# A nanobody at the surface of SdhE

The starting design was a 123-residue nanobody set against the N-terminal segment and neighbouring helices of SdhE, an FAD assembly factor from Neisseriaceae.

Target sequence: MVTFDESAKRRIRFLTRRGLLELDILLGRFMETEFQHLSDEELVIFVEILDLPDQEFLALVNQKEQADRDDFKLILEKIRNA

Starting nanobody: EVQLLESGGGEVQPGGSLRLSCAASGFTISSSTMSWYRQAPGKQREWVSVIASHGIAGYAESVKGRFTISRDNAKNTLYLQMSSLRAEDTAVYYCAKARSGRFSLSEEAYPYWGQGTLVTVKP

In silico complex, binder last:
């Protein structure tokens, strides 16, 4: 099982700043309310989602497209409802 | 051609420190996901640490707080700083390059491996 230290968590927070207003609002709220409660396993999935291009990320969070992976779907739901 | 060359292993007393190096050639280390693995005698190879291309690092629970992964992009070199070493850290340490720069913990994502460097923590 992987663990993330505080330096890694700061870098994750940096990566949530996308430069797209809708994503930045959603991720800002998610970081404030849900991020501290994520397990290490959920953090791995979140990091993988942050690797997505902005337009794909936005389409998934707005349900214009469906994620292939069930674990992505669960984390995207948390981001959407934050 | 991708090549990985580990160095820095040796004998150390319990509580000691070592810094392992992995000199990389044939690719740019900063655009890659890199991991350290280790294999103790008679045991399966186990993952130790990862650093993805975007700089996020992760650690196995057994080494948390004692080991630090880093890289020097100018020297194209990956490091593992080990401290508070224990007998159970005795192993051959391998650096590995993932196929992509994405964060990955699966050994299958790592087709490129060095030959390893031995770390022995004396009892």
């Amino acid at each position: 099982m992987v663990t993330f230290d505080e330096s890694a968590k700061r870098r994750i927070r940096f990566l949530t700043r996308r430069g797209l207003l809708e994503l930045d609002i959603l991720l800002g709220r998610f970081m404030e309310t849900e991020f501290q409660h994520l397990s290490d396993e959920e953090l791995v999935i979140f990091v993988e989602i942050l690797d997505l291009p902005d337009q794909e990320f936005l389409a998934l969070v707005n349900q214009k497209e469906q994620a292939d992976r069930d674990d992505f779907k669960l984390i995207l739901e948390k981001i959407r409802n934050a | 051609e991708v090549q990985l060359l580990e160095s820095g292993g040796g004998e150390v007393q319990p509580g000691g420190s070592l810094r392992l190096s992995c000199a990389a050639s044939g690719f740019t280390i900063s655009s890659s996901t890199m991991s350290w693995y280790r294999q103790a005698p008679g045991k399966q190879r186990e993952w130790v640490s990862v650093i993805a291309s975007h700089g996020i690092a992760g650690y196995a629970e057994s080494v948390k707080g004692r080991f630090t992964i880093s890289r020097d992009n100018a020297k194209n070199t990956l490091y593992l700083q080990m401290s508070s070493l224990r007998a159970e850290d005795t192993a051959v340490y391998y650096c590995a390059k993932a196929r992509s720069g994405r964060f990955s913990l699966s050994e299958e994502a790592y087709p490129y491996w060095g030959q390893g460097t031995l770390v022995t923590v004396k009892p």

Every structure and every effect on binding described here was computed, not measured. Numbering is sequential along each chain and follows no antibody scheme.

In the binder's CDR2, I56 sat among target F4, R11, I12, L15 and V47. Binder H54 lay against target L15 and hydrogen-bonded to D51 and, through its backbone, to R11, while binder Y59 paired backbones with target T3. In CDR3, F103 covered target F4, V44 and V47, R102 met target D51, and L105 met target V2. From the framework, W47 touched target V2, and E61 and K64 touched target T3.

Each step made one or two replacements in the best design so far, called the template.

## 1. Position 56

Replacing I with R at position 56 reduced predicted affinity. The isoleucine had occupied a largely nonpolar patch around target F4, I12, L15 and V47, and the variant could not be placed reliably. A long, positive side chain probably suited this patch poorly, especially beside target R11.

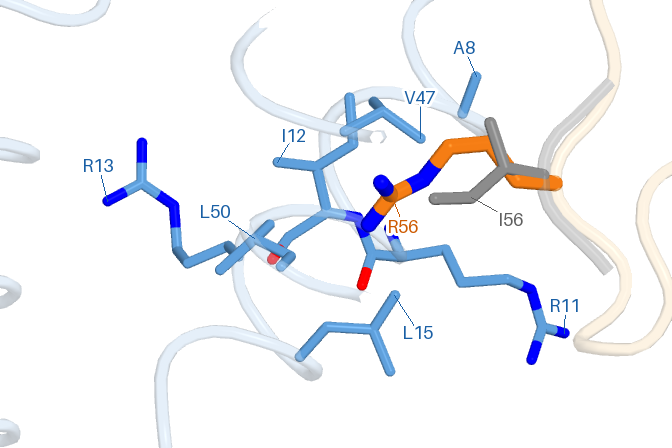
I (gray) to R (orange) at position 56, laid onto the template's pose, with target residues including R11, I12, L15 and V47 in blue. Each close-up shows one of several predicted models, with close polar atoms joined by dashes; the text counts only contacts that most of the models share.

## 2. Position 103

With F to Q at position 103, the nanobody was predicted to be a looser partner. The ring had rested on target F4, V44 and V47, whereas the glutamine variant found no dependable binding arrangement. A polar amide was presumably a poor cover for these hydrophobic side chains.

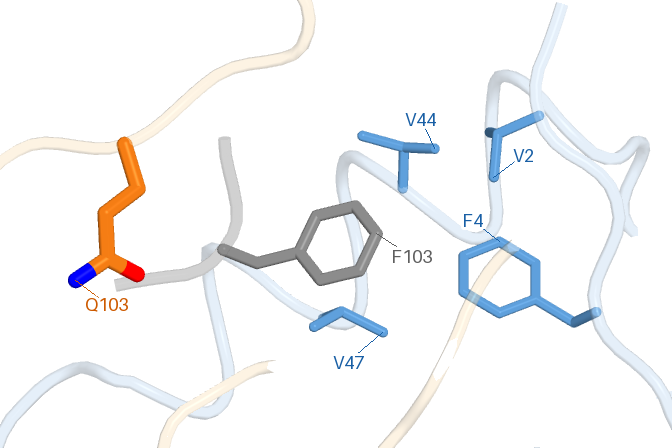
F to Q at position 103, laid onto the template's pose, with target V2, F4, V44 and V47.

## 3. Positions 59 and 102

After Y to L at position 59 and R to N at position 102, predicted affinity stayed about level, and the template was kept. L59 preserved the hydrogen bonding to target T3, which used the binder's main chain and needed no aromatic ring. N102 still touched target D51, suggesting that arginine's charge was dispensable here.

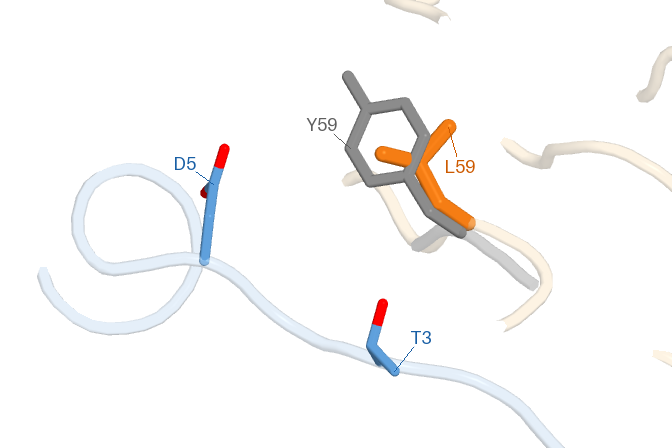
Y to L at position 59, with target T3 and D5.

## 4. Positions 58 and 105

The variant with G to Y at position 58 and L to M at position 105 performed worse than the template in prediction. G58 had only grazed target V2 and T3, and L105 had leaned on V2. The new binding mode was uncertain. Tyrosine may have crowded the interface, but its effect could not be separated from methionine's.

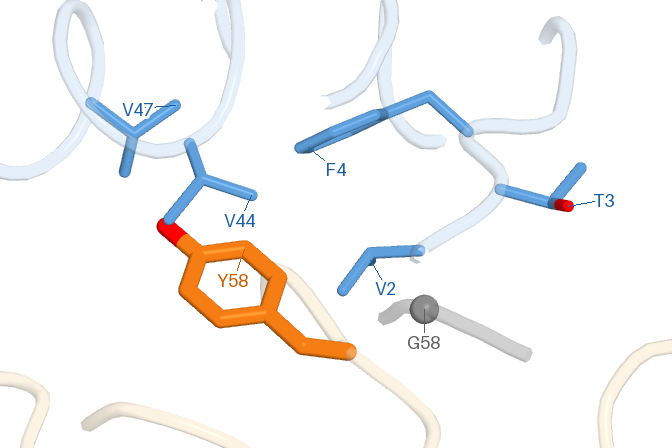
G to Y at position 58, with target V2, T3, F4, V44 and V47.

## 5. Position 54

The computed consequence of H to F at position 54 was a loss of affinity, with no trustworthy placement of the binder. Histidine had combined contact with target L15 and a hydrogen bond to D51. Phenylalanine offers a ring but no side-chain donor, which may account for the loss.

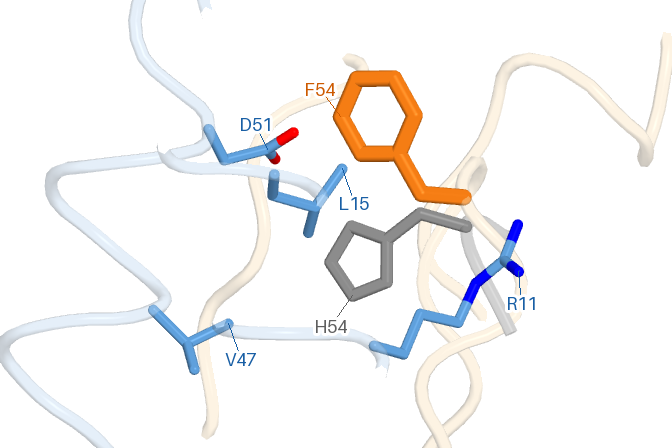
H to F at position 54, with target R11, L15, V47 and D51.

## 6. Positions 54 and 103

Combining H to V at position 54 with F to L at position 103 lowered predicted affinity and left the complex poorly defined. Valine could not reproduce histidine's bond to target D51, and leucine offered less surface to target F4, V44 and V47. Either replacement, or both, could have contributed.

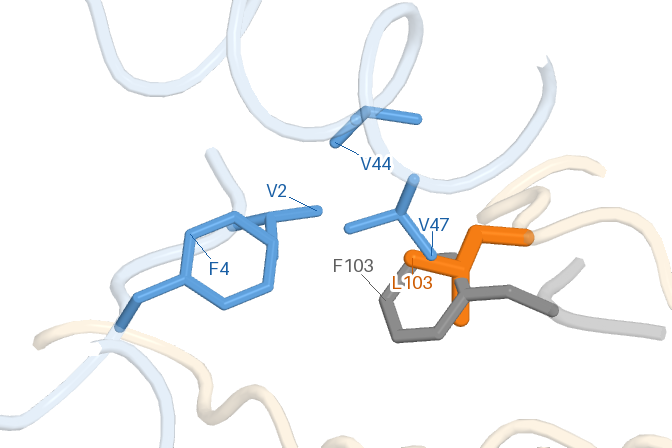
F to L at position 103, with target V2, F4, V44 and V47.

## 7. Positions 54 and 102

Given H to W at position 54 and R to N at position 102, the binder became a looser predicted partner. Both original residues had met target D51, and the new contacts could not be assigned. Since N102 had been tolerated in step 3, the bulky tryptophan was the likelier cause.

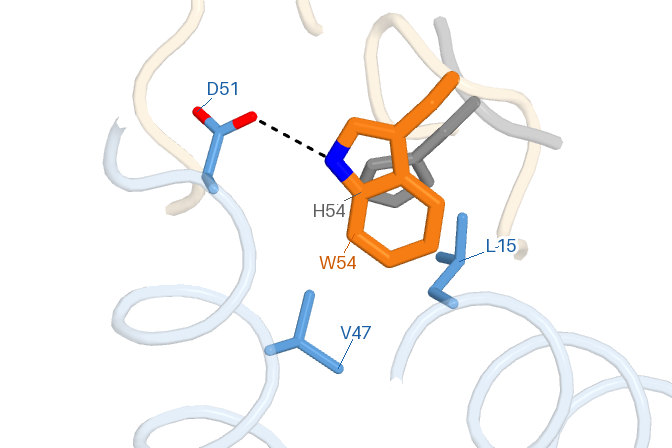
H to W at position 54, with target L15, V47 and D51.

## 8. Position 59

With Y to L at position 59 alone, modelled affinity was roughly retained, and the starting design remained the template. The main-chain bonding to target T3 again survived. This supported the inference that backbone placement mattered more here than the tyrosine ring.

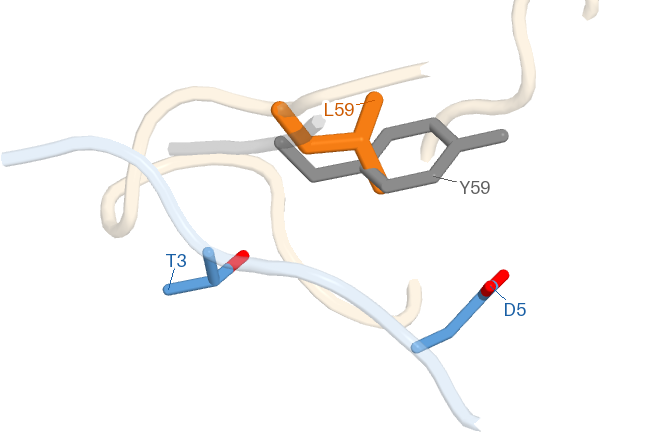
Y to L at position 59, shown beside target T3 and D5.

## 9. Position 56

The variant with I to V at position 56 was predicted to bind better than the template, and it took over that role. Valine kept the contacts with target F4, R11, I12 and V47 but no longer reached L15. Also β-branched and nonpolar, but one carbon smaller, it may have fitted more easily, although the contacts alone did not explain the gain.

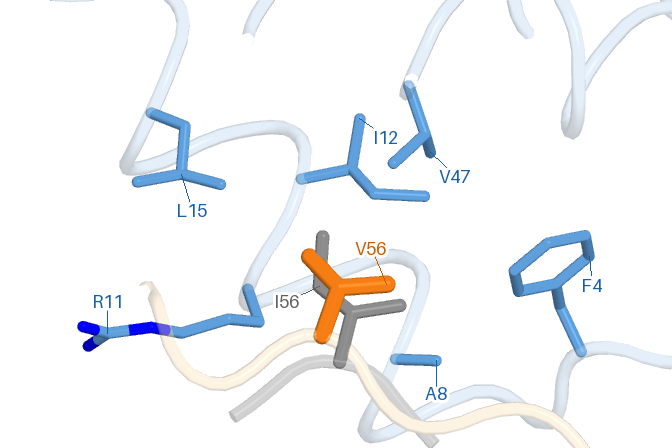
I to V at position 56, with target F4, R11, I12, L15 and V47.

## 10. Position 103

For F to Y at position 103, the predicted result was weaker binding. Tyrosine kept target F4 and V47 and added V44 and E48, but lost the backbone hydrogen bond that F103 made to target D51 in this template. Binder H54 still touched D51 but moved its hydrogen bond to the backbone of target V47. Accommodating the hydroxyl apparently disturbed the polar contacts around D51.

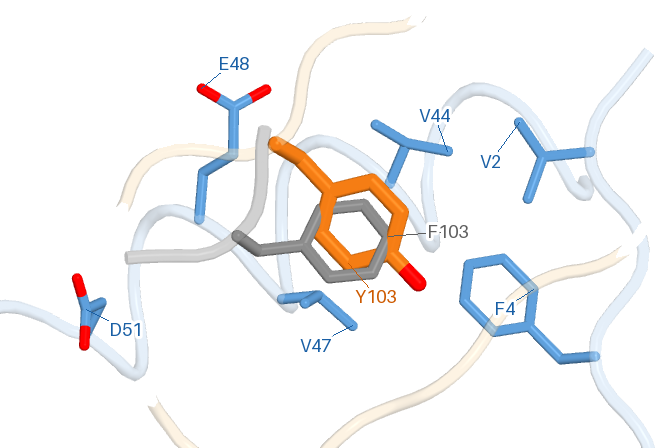
F to Y at position 103, with target F4, V44, V47, E48 and D51.

## 11. Positions 56 and 102

Together, V to I at position 56 and R to W at position 102 sharply reduced predicted affinity, and no credible complex emerged. V56 had nestled among target F4, R11, I12 and V47, with R102 against target D51. Restoring isoleucine reversed the favourable change of step 9, but the starting design had docked with it, so a large indole near D51 probably added to the damage.

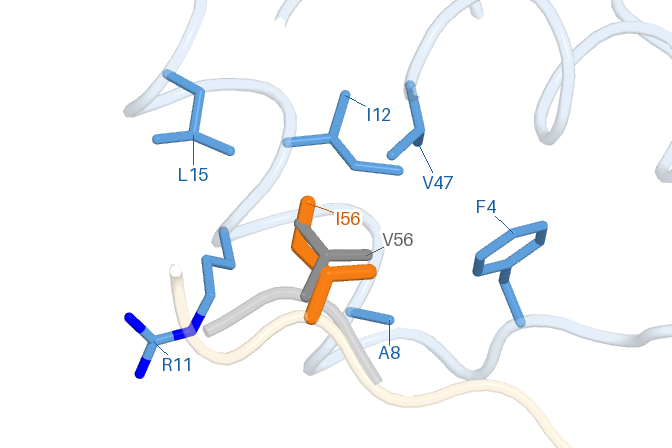
V to I at position 56, with target F4, R11, I12, L15 and V47.

## 12. Positions 57 and 105

With A to I at position 57 and L to I at position 105, the nanobody became a tighter predicted partner, and both replacements joined V56 in the template. Residue 57 still only skimmed target T3, F4 and A8, and residue 105 still lay on target V2. These unchanged contacts did not explain the gain, and neither replacement could be credited alone.

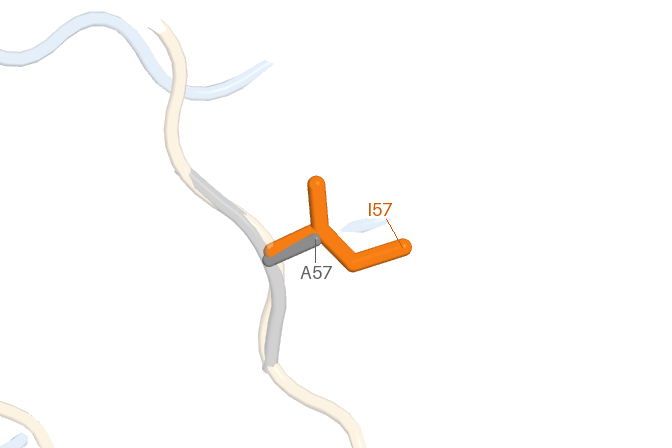
A to I at position 57, with no target residue close enough to be drawn.

## 13. Positions 57 and 102

After I to L at position 57 and R to Q at position 102, computed affinity fell far below the template's, and the binder's placement became unreliable. I57 had made only marginal contact with the target, while R102 had touched target D51. Altered branching might have changed the shape of CDR2, or glutamine might have suited D51 poorly, but the cause remained unresolved.

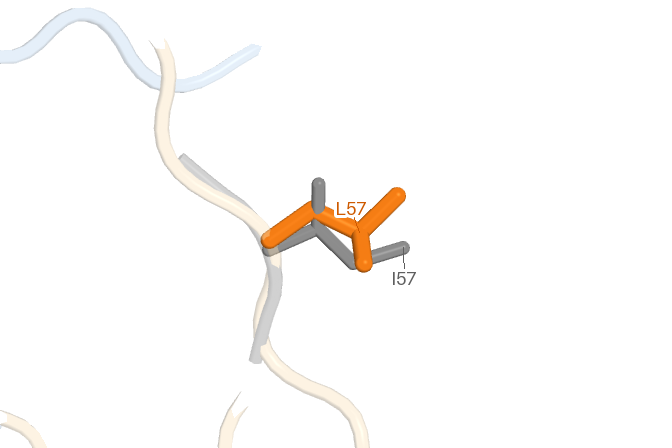
I to L at position 57, with no target residue near enough to appear.

## 14. Position 103

The variant with F to V at position 103 performed far worse than the template in prediction and had no well-defined bound position. F103 had spanned target F4, V44 and V47 while its backbone bonded to D51. Valine was probably too short to cover that patch, so hydrophobicity alone did not seem sufficient.

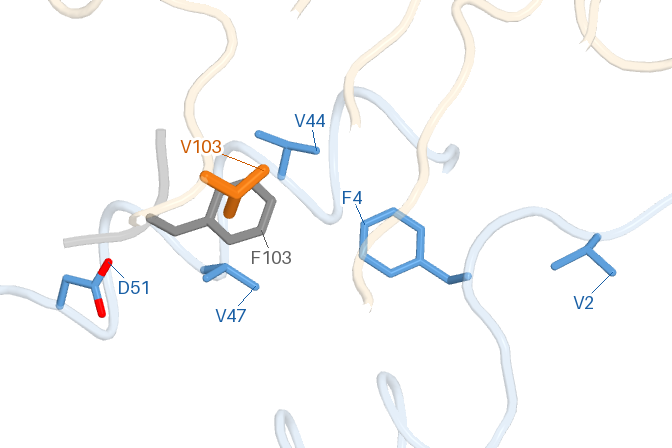
F to V at position 103, with target F4, V44, V47 and D51.

## 15. Position 54

The modelled consequence of H to Q at position 54 was a loss of affinity. Glutamine reproduced the hydrogen bonds to target R11 and D51 and the contact with L15, yet binder V56 lost its contact with R11. The rigid imidazole may have supported the neighbouring packing better than a flexible amide did.

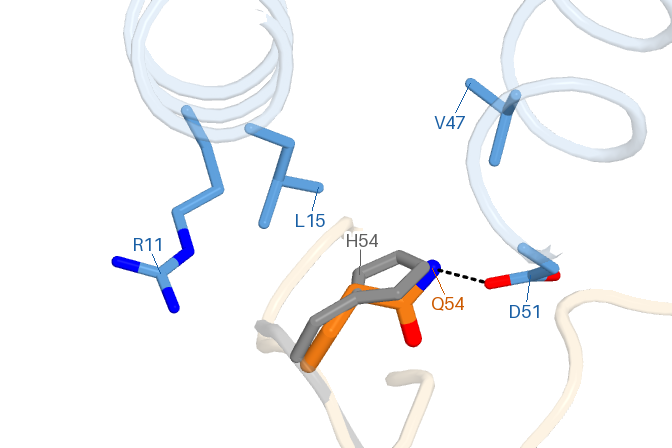
H to Q at position 54, with target R11, L15, V47 and D51.

## 16. Position 103

Replacing F with L at position 103 reduced predicted affinity. Leucine still reached target F4, V44 and V47, but the backbone bond to D51 disappeared, and binder V56 lost touch with target V47. The flat phenyl ring seemed to help seat both loops in a way that leucine did not.

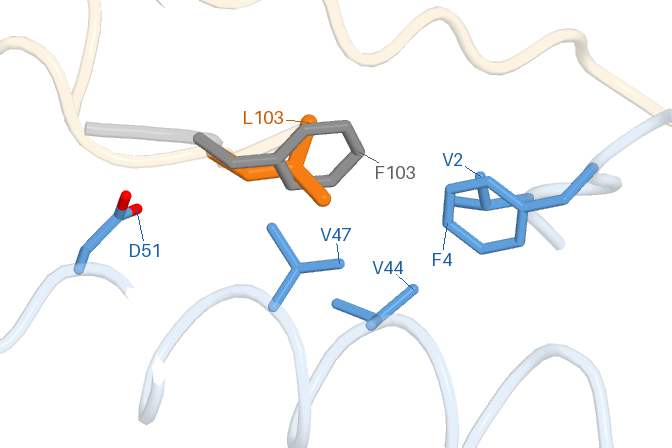
F to L at position 103, with target F4, V44, V47 and D51.

## 17. Positions 103 and 105

With F to Y at position 103 and I to F at position 105, the binder was predicted to be a far looser partner. The original pair had covered target V2, F4, V44 and V47, while the variant's contacts were indeterminate. Tyrosine had already been unfavourable in step 10, and another ring near V2 may have compounded the problem.

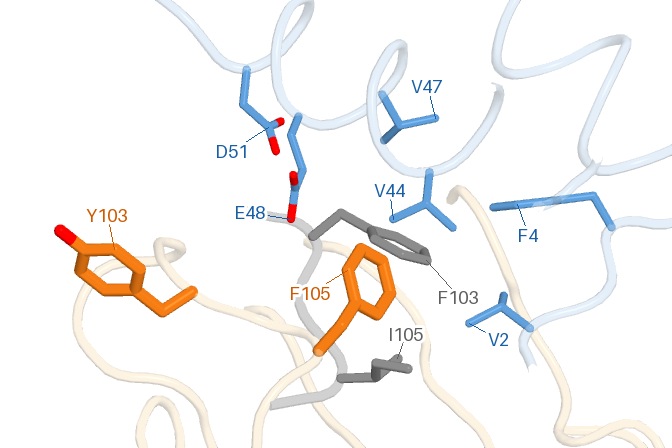
F to Y at position 103 and I to F at position 105, laid onto the template's pose, with target V2, F4, V44, V47, E48 and D51.

## 18. Position 58

With G to A at position 58, predicted affinity improved, and the variant became the template. Glycine had merely brushed target V2 and T3, whereas alanine settled against F4. Binder E61 shifted from target T3 to M1, and binder Y59 lost a hydrogen bond to T3 while keeping its backbone pairing. The added methyl probably filled a small space beside the F4 ring.

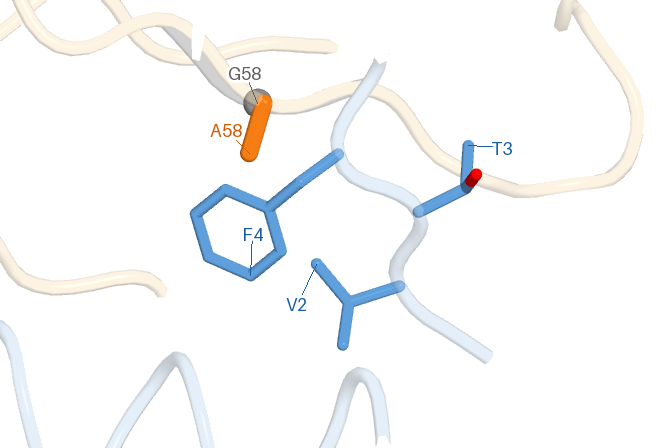
G to A at position 58, with target V2, T3 and F4.

## The resulting design and what SdhE favoured

The best design carried I to V at position 56, A to I at position 57, G to A at position 58 and L to I at position 105. It was predicted to bind far better than the starting design, with a confidently modelled interface.

Final sequence: EVQLLESGGGEVQPGGSLRLSCAASGFTISSSTMSWYRQAPGKQREWVSVIASHGVIAYAESVKGRFTISRDNAKNTLYLQMSSLRAEDTAVYYCAKARSGRFSISEEAYPYWGQGTLVTVKP

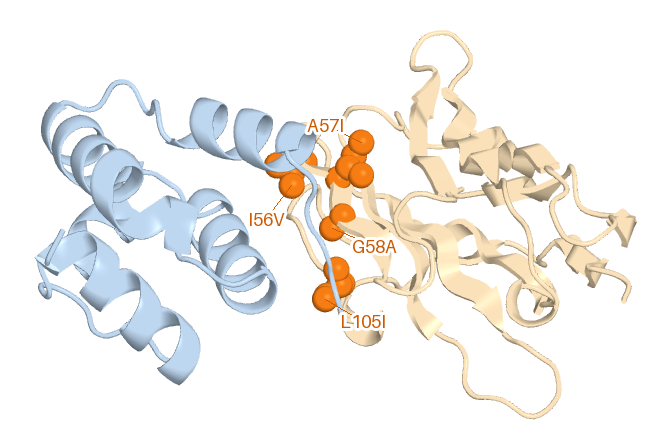
The whole final complex, with the target pale blue, the binder pale orange and the side chains that differ from the start as orange spheres.

The predictions favoured closely sized nonpolar side chains around target F4 and V47. On the binder, these were valine at 56, alanine at 58 and phenylalanine at 103, where smaller, polar and hydroxylated alternatives all fared worse. Isoleucines at 57 and 105 were favoured as a pair, with I105 and framework W47 covering target V2.

At the polar edge, the predictions preferred histidine at 54, resting on target L15 and bonding to D51. That aspartate also accepted a bond from the backbone of binder F103. Binder Y59 and E61 paired backbones with target T3 and M1, respectively, and position 59 tolerated leucine. Arginine was retained at 102, where asparagine appeared acceptable, while glutamine and tryptophan were seen only in pairs that fared far worse.

The predictions argued against arginine at 56, against exchanging H54 or F103 and, less certainly, against large rings at 58 or 105. Small adjustments of nonpolar shape served this surface best, with the hydrogen bonds to target D51 left in place.